The target is the ribosomal silencing factor RsfS from Eubacteriales.

Target sequence: MLTDSKKLAMEIAKIIDDKKGQDICVLNIEHISSFADYFIIASGTSTRQVKAIADEIEDKLIEKGIFPDHKEGYDTGTWILLDYLSVVVHVFVEEERHFYNLERVWKDAINENIDKA

Starting nanobody, numbered sequentially along the chain: EVQLVESGGGLVQPGGSLRLSCAASGRISSSYAMGWFRQAPGQEREFVALIFWDRGYTDYSDSAKGRFTISRDNAKNTVYLQMNSLKPEDTGVYFCAALDLRRMRYVYWGQGTQVTVSS

Here is the predicted structure of the unmutated complex.
Amino acid sequence: MLTDSKKLAMEIAKIIDDKKGQDICVLNIEHISSFADYFIIASGTSTRQVKAIADEIEDKLIEKGIFPDHKEGYDTGTWILLDYLSVVVHVFVEEERHFYNLERVWKDAINENIDKA
Amino acid sequence: EVQLVESGGGLVQPGGSLRLSCAASGRISSSYAMGWFRQAPGQEREFVALIFWDRGYTDYSDSAKGRFTISRDNAKNTVYLQMNSLKPEDTGVYFCAALDLRRMRYVYWGQGTQVTVSS
Repeated sequence: MLTDSKKLAMEIAKIIDDKKGQDICVLNIEHISSFADYFIIASGTSTRQVKAIADEIEDKLIEKGIFPDHKEGYDTGTWILLDYLSVVVHVFVEEERHFYNLERVWKDAINENIDKA
Repeated sequence: EVQLVESGGGLVQPGGSLRLSCAASGRISSSYAMGWFRQAPGQEREFVALIFWDRGYTDYSDSAKGRFTISRDNAKNTVYLQMNSLKPEDTGVYFCAALDLRRMRYVYWGQGTQVTVSS
């Protein structure tokens, strides 16, 4: 059964995929955290692509009346945070993705694949 | 805006125990995790243990697992590290840190407390 936060997370993941984002992770953190339901982590190959991904996420969600509570890092574009409260989105250039080495933080998150069918 | 102050370090013999404390100057957000890191001279700072502030989920490095226990007291804004069966390899400066889970980065660090395990 898809929740509103799961539907939002999957929609964001599809937007990232359509913009050719790489290594997209949709992490269900509902069972280990009370502050959010999903984390989405993805990479771009350049700051230009990272900014383009973030722009598309915002543009598509604004059409539905959905706005981020907080946005950070857009000016540099090396690591952009879009915080939609129940869903938190991180898009960064691959060299900044060293936070994947914090995999122990999210080791018990449920990684949910994007539906490819 | 949040200050972290460690205490409880000292000199202890191999096999001994120490309990470190980390007091925070303000309320710690439910979206934070608190952790302990350590650094020996000439080495990089390494992860020891982490606890989610709200739900208490914990994780440990391989070297700490089974010997160290992280805990917290939300009411006192304090994180603890109980260190048992200490070895000379555990010698170093121990740092408390606050991880902002939404931003996925460490936003506050303490000044550190020295732990020395020696005969």

All structures and binding effects described here are computed, not measured.

## Variant 1

Problem: In the binder's CDR2, L50 packs on target V105, Y57 hydrogen-bonds to K107 and D108, and D59 forms salt bridges with R104 and K107. With L to I at position 50, Y to W at 57 and D to W at 59, would predicted binding strengthen?

Solution: No, it would weaken, so the parent sequence stays. Both tryptophans reach target D108, but I50 loses V105 and the salt bridges vanish. Added bulk seems a poor substitute for charge pairing.

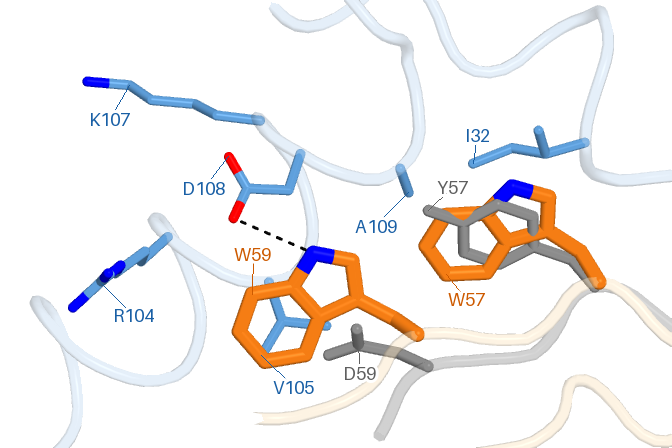
Tryptophan mutations at 57 and 59 near target R104, K107 and D108, with old side chains gray, new ones orange and target residues blue. Only one of the repeated predictions is pictured each time, with dashes for its possible hydrogen bonds; the discussion ignores those that don't recur across predictions.

## Variant 2

Problem: In CDR3, L101 packs on target F35 and W106, while R102 pairs with D83. Is L to K at position 101 and R to T at 102, plus L to K at 50 and Y to V at 57, favourable or unfavourable?

Solution: Strongly unfavourable in the prediction, and discarded. No reliable complex emerges, though placing lysines against nonpolar surfaces is a plausible cost.

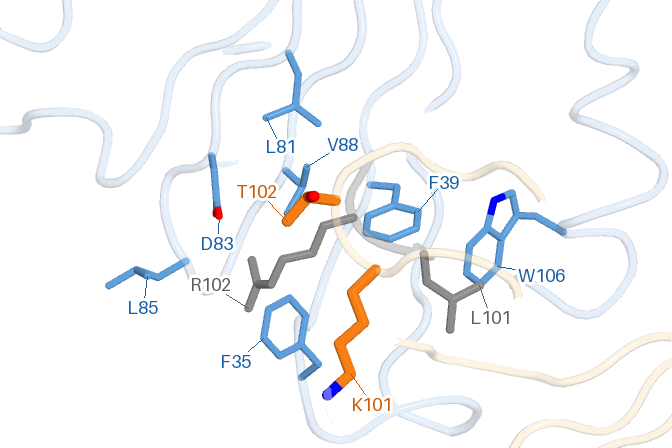
Mutations at 101 and 102 with target F35, D83 and W106.

## Variant 3

Problem: Binder D54, in CDR2, hydrogen-bonds to target S34, and L101 lies against aromatic rings. Verdict on D to S at position 54 with L to T at 101?

Solution: Predicted to be highly detrimental, and dropped. Both new residues keep their partners, although binder R55 loses its bond to the target's E30 backbone. Small, polar threonine may cover the rings poorly.

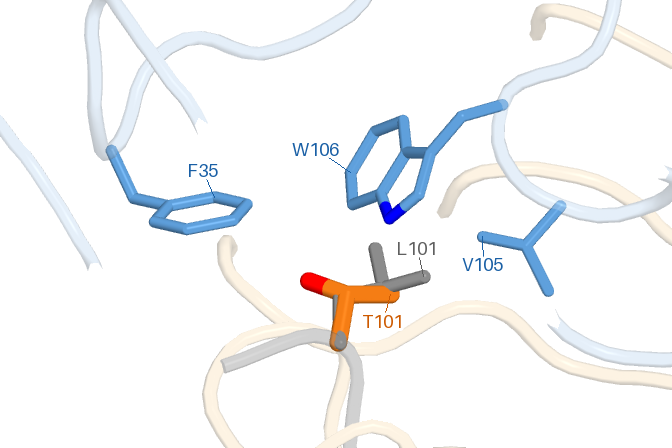
L to T at 101 beside target F35 and W106.

## Variant 4

Problem: Binder F52 packs on target I32, V105 and W106, R55 on S33 and S34, R102 on F35, and M104 on F39, W79 and H90. Is F to N at position 52, R to T at 55, R to G at 102 and M to H at 104 worth pursuing?

Solution: No, it is predicted to bind worse. The binder shifts, with N52 bonding to the target's V105 backbone and H104 to E72, while T55 and G102 make only glancing contact. The new bonds apparently cannot repay the lost packing and salt bridge.

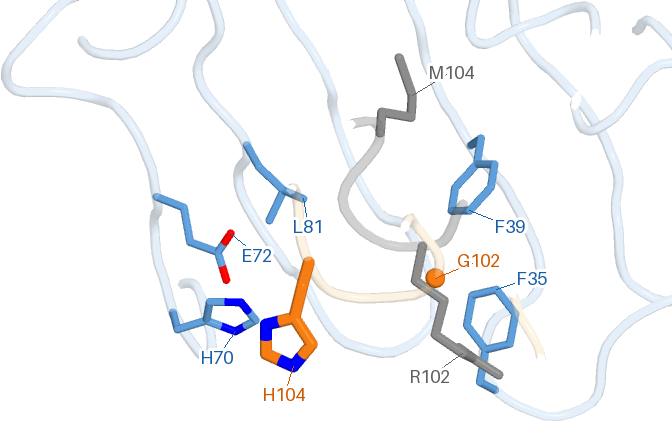
Mutations at 102 and 104 near target F35, F39 and E72, with the old binder overlaid on the new pose.

## Variant 5

Problem: Binder Y57 rests on target I32 and D108, and M104 on the target's strands. Good or bad for binding: Y to S at position 57 with M to P at 104?

Solution: Very bad, by prediction, and set aside. The binder's placement is uncertain. Serine lacks tyrosine's reach, and proline may distort CDR3.

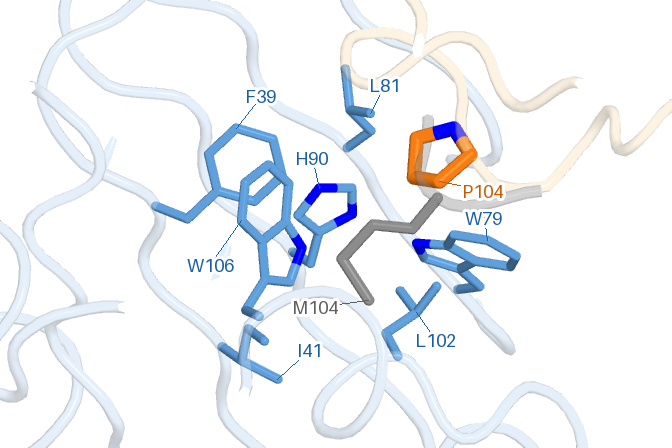
M to P at 104 with target F39, W79 and H90.

## Variant 6

Problem: Binder S30, in CDR1, has no lasting target contact, while D54 bonds to S34. With S to I at position 30 and D to H at 54, would predicted binding strengthen?

Solution: No, it would stay about the same, so the parent sequence remains. I30 only grazes target S34 and F35, and H54 preserves the hydrogen bond, suggesting that a negative charge is dispensable there.

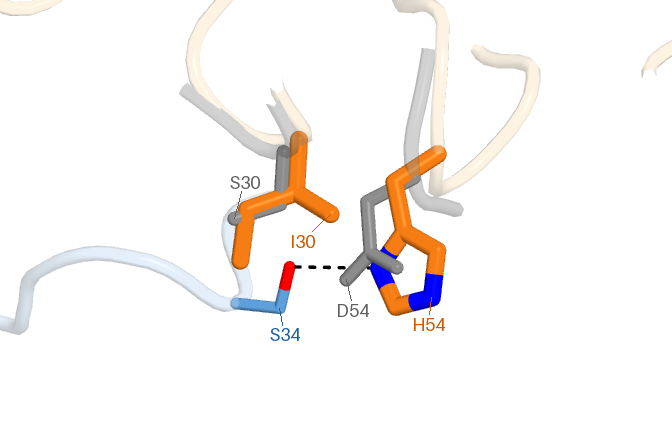
Mutations at 30 and 54 beside target S34.

## Variant 7

Problem: Binder S30 lacks a steady partner, and F52 meets target I32, V105 and W106. Is S to R at position 30 with F to Y at 52 favourable or unfavourable?

Solution: Neither; it is predicted to be neutral and is not kept. The R30 backbone bonds to target S33, and Y52 trades packing on V105 for a bond to its backbone, perhaps an even exchange.

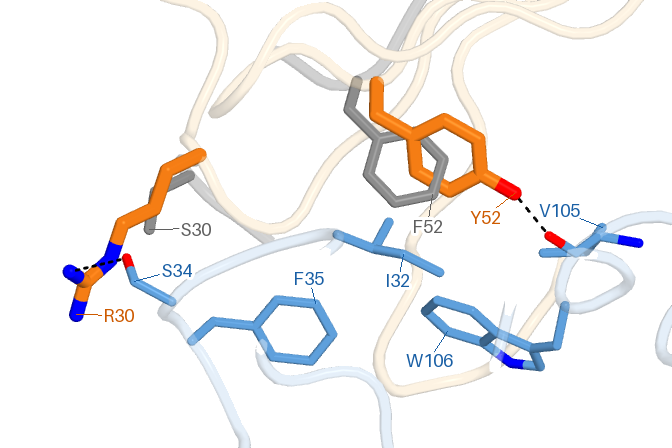
Mutations at 30 and 52 near target I32, S34 and V105.

## Variant 8

Problem: Binder S31 packs on target F35, F52 and Y57 on I32, and M104 on W79. Verdict on S to T at position 31, F to I at 52, Y to S at 57 and M to P at 104?

Solution: Severely detrimental in the model, with no dependable placement, and dropped. The last two mutations already fare badly in variant 5, so little can be inferred about the others.

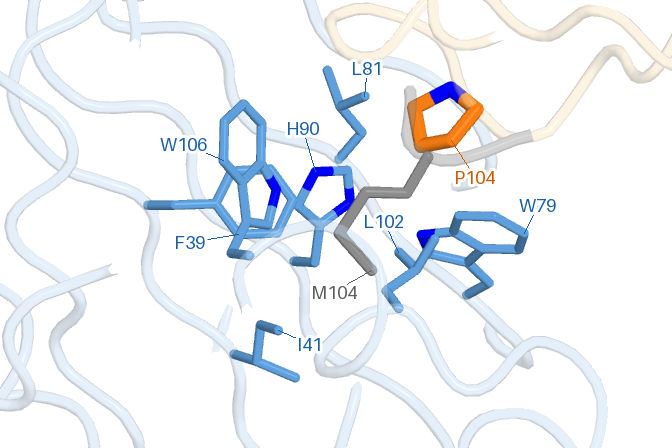
M to P at 104 among target F39, W79 and H90.

## Variant 9

Problem: Binder L50 touches target V105, Y57 touches I32, K107 and D108, and L101 touches F35 and W106. Is L to M at position 50, Y to H at 57 and L to M at 101 worth pursuing?

Solution: Yes, it is predicted to bind better and becomes the parent sequence. Both methionines retain the packing, and H57 keeps target I32 and the D108 hydrogen bond, though not K107. Flexible side chains may fit more snugly, but the contacts do not explain the gain.

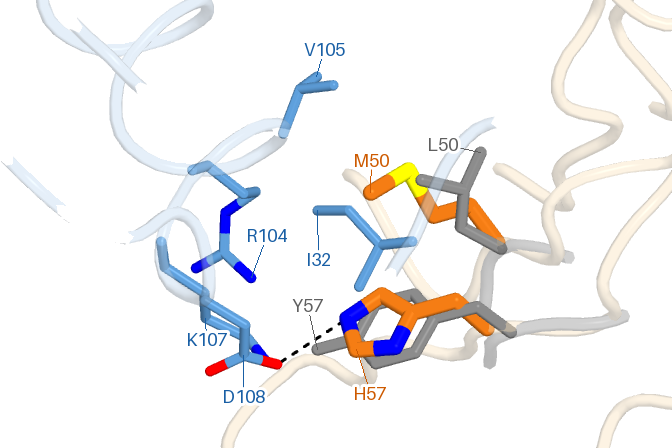
Mutations at 50 and 57 near target I32, V105 and D108.

## Variant 10

Problem: Binder M50 packs on target V105, D54 bonds to S34, and D59 pairs with R104 and K107. Good or bad: M to Y at position 50, D to Q at 54 and D to Y at 59?

Solution: Very bad for predicted binding, and discarded. Y50 still meets target V105, but Q54 only brushes S34, Y59 turns to A109, and H57 loses its D108 bond. As in variant 1, removing the acid at 59 is a likely cost.

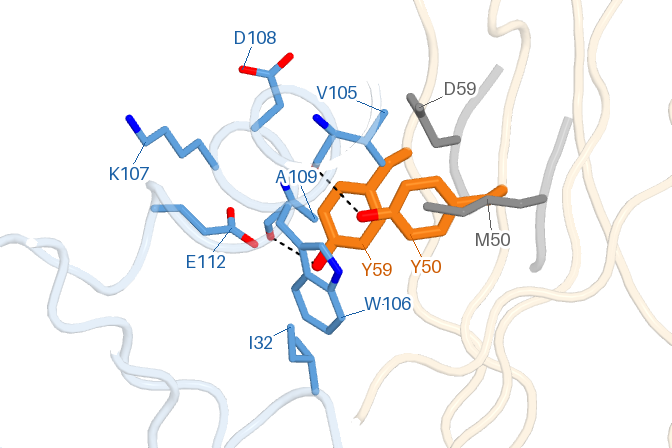
Tyrosine mutations at 50 and 59 near target V105, K107 and A109.

## Variant 11

Problem: Binder F52 packs on target I32, V105 and W106, while M104 sits between the strands' F39, W79 and H90 and the helix's L102. With F to L at position 52 and M to Y at 104, would predicted binding strengthen?

Solution: No, it would weaken sharply, so the parent sequence stays. No trustworthy arrangement is found; a rigid tyrosine ring may not fit where methionine bends.

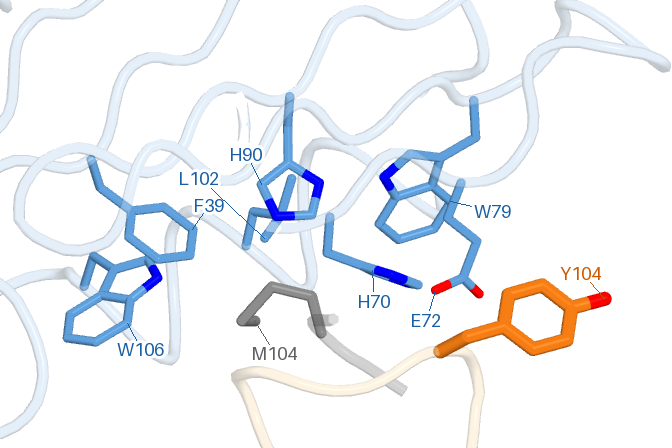
M to Y at 104 near target F39, W79 and H90, with the variant overlaid on the earlier pose.

## Variant 12

Problem: Binder H57, R102 and R103 engage the target's acidic D108, D83 and E72, respectively. Is H to S at position 57, R to S at 102 and R to E at 103 favourable or unfavourable?

Solution: Strongly unfavourable by prediction, and rejected. The binding geometry is unresolved, but the serines cannot form salt bridges, and glutamate would probably repel target E72.

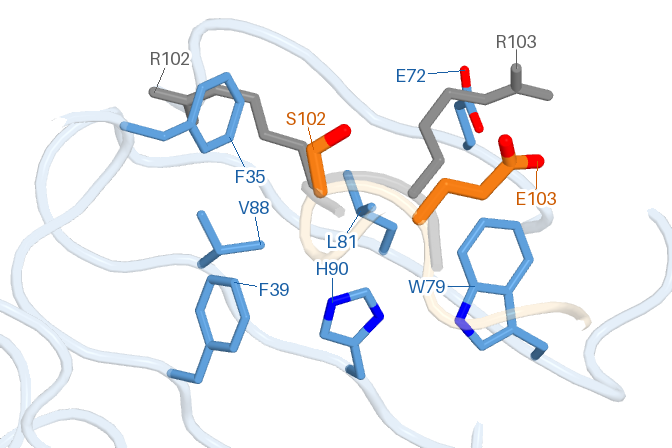
Mutations at 102 and 103 with target F35, E72 and H90.

## Variant 13

Problem: Binder F52 packs on target I32, V105 and W106, T58 has no stable partner, M101 touches F35 and W106, and R105 pairs with E72. Verdict on F to I at position 52, T to S at 58, M to L at 101 and R to K at 105?

Solution: Predicted to be beneficial, giving a new parent sequence. I52 keeps only target I32, while L101 and K105 preserve their contacts. The S58 backbone bonds to K107, and binder S30 and D54 bond to S33. These additions may outweigh the lost packing and D59's lost salt bridge to K107, though no single mutation can be credited.

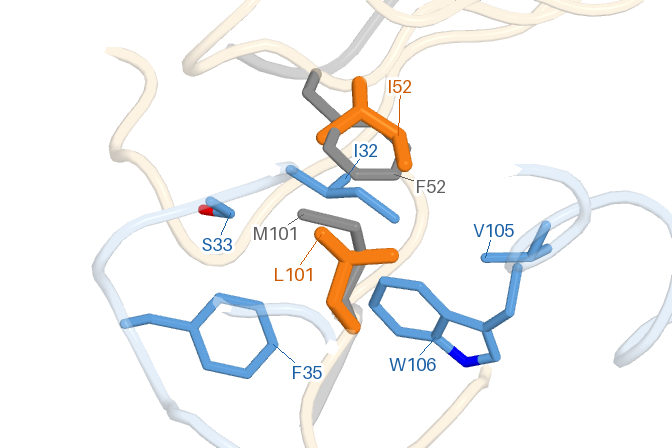
Mutations at 52 and 101 near target I32, F35 and W106.

## Variant 14

Problem: Binder S31 and L101 pack on target F35, S58 bonds to K107, and D59 pairs with R104. Is S to R at position 31, S to T at 58, D to Q at 59 and L to A at 101 worth pursuing?

Solution: No, it is predicted to bind far worse. R31 and A101 still touch target F35, but T58 loses K107, and Q59 bonds to D108 in place of the R104 salt bridge. Alanine probably leaves the aromatic patch underfilled.

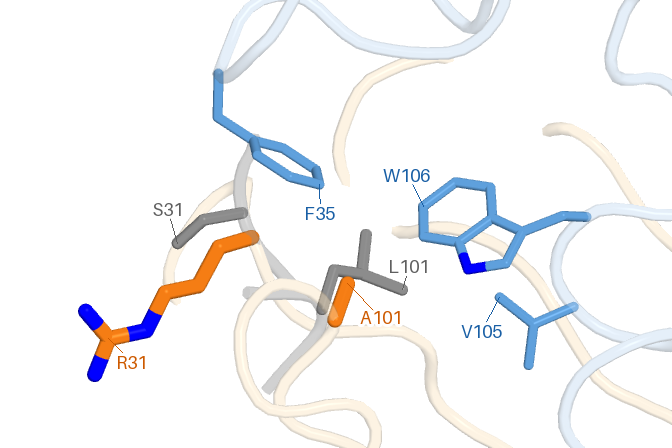
Mutations at 31 and 101 beside target F35 and W106.

## Variant 15

Problem: Binder S58 bonds to target K107, L101 covers F35 and W106, and R102 binds D83 and the F35 and L85 backbones. Good or bad: S to D at position 58, L to I at 101 and R to L at 102?

Solution: Very bad in the prediction, and dropped. D58 loses steady contact, I101 keeps its partners, and L102 packs on target F35, L81 and V88. Nonpolar contact seemingly cannot replace arginine's polar network.

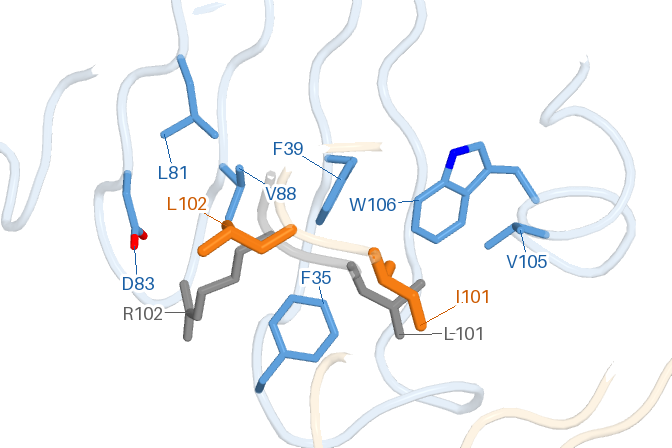
Mutations at 101 and 102 near target F35, D83 and V88.

## Variant 16

Problem: The binder's S30 backbone bonds to target S33, and M50 packs on R104 and V105. With S to V at position 30 and M to P at 50, would predicted binding strengthen?

Solution: Yes, it would, and this becomes the parent sequence. Both positions keep their contacts. Binder I52 gains target V105, framework F47 gains N101, and D62 pairs with R104, although M104 loses V105 and W106. Compact proline may let the framework settle closer to the helix, but its effect is not isolated.

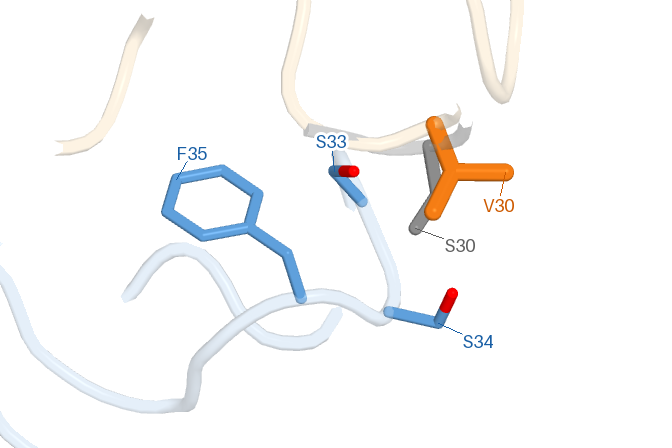
S to V at 30 beside target S33, S34 and F35.

## Variant 17

Problem: Binder I52 packs on target I32, V105 and W106, H57 bonds to D108, R102 pairs with D83, and M104 contacts F39, W79, H90 and L102. Is I to N at position 52, H to R at 57, R to I at 102 and M to P at 104 favourable or unfavourable?

Solution: Predicted to be strongly unfavourable, and discarded. R57 gains a salt bridge to target D108, but N52 makes little contact, I102 loses D83, and P104 packs only on W79 and L81. The CDR3 losses probably dominate.

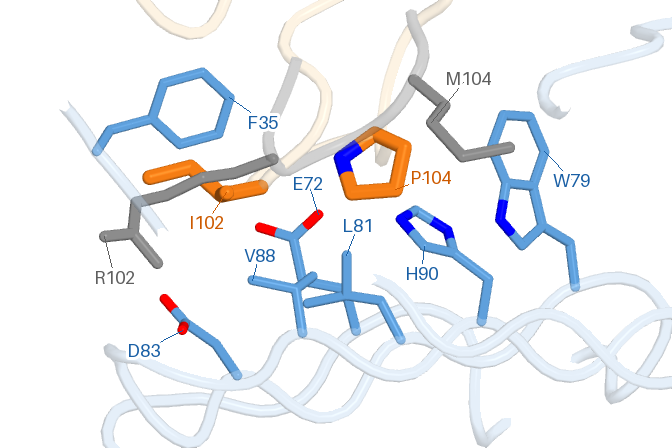
Mutations at 102 and 104 near target W79, D83 and H90.

## What the target wants

The best design is variant 16, predicted to bind far better than the start, with a confidently modelled interface. It carries V30, P50, I52, H57, S58 and K105.

Final sequence: EVQLVESGGGLVQPGGSLRLSCAASGRISVSYAMGWFRQAPGQEREFVAPIIWDRGHSDYSDSAKGRFTISRDNAKNTVYLQMNSLKPEDTGVYFCAALDLRRMKYVYWGQGTQVTVSS

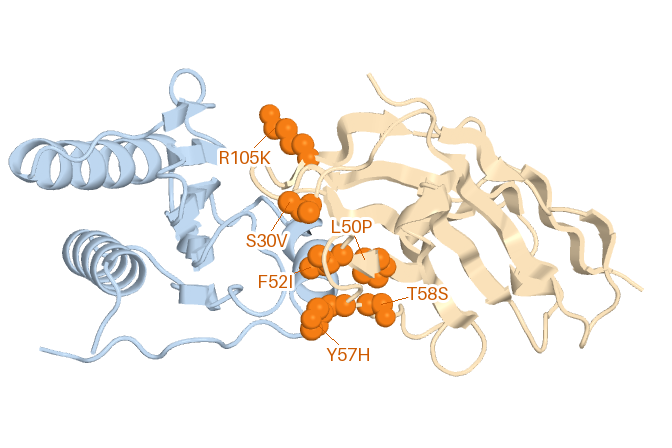
The final complex, with the target pale blue, the binder pale orange and mutated side chains as orange spheres.

In CDR3, the predictions favour leucine or methionine at 101 against target F35 and W106, arginine at 102 for D83 and nearby backbone, a positive charge at 103 for E72, and methionine at 104 against F39, W79 and H90. In CDR2, they favour nonpolar packing from 50 and 52 on target V105 and I32, a hydrogen-bonding side chain at 54 for S34, histidine or tyrosine at 57 for D108, and aspartate at 59 for R104. Position 30 appears tolerant.

Since mutations come in groups, these preferences are inferences. The predictions argue against replacing R102, M104 or D59, putting small or polar residues at 101, and shortening the side chain at 57 to serine or valine.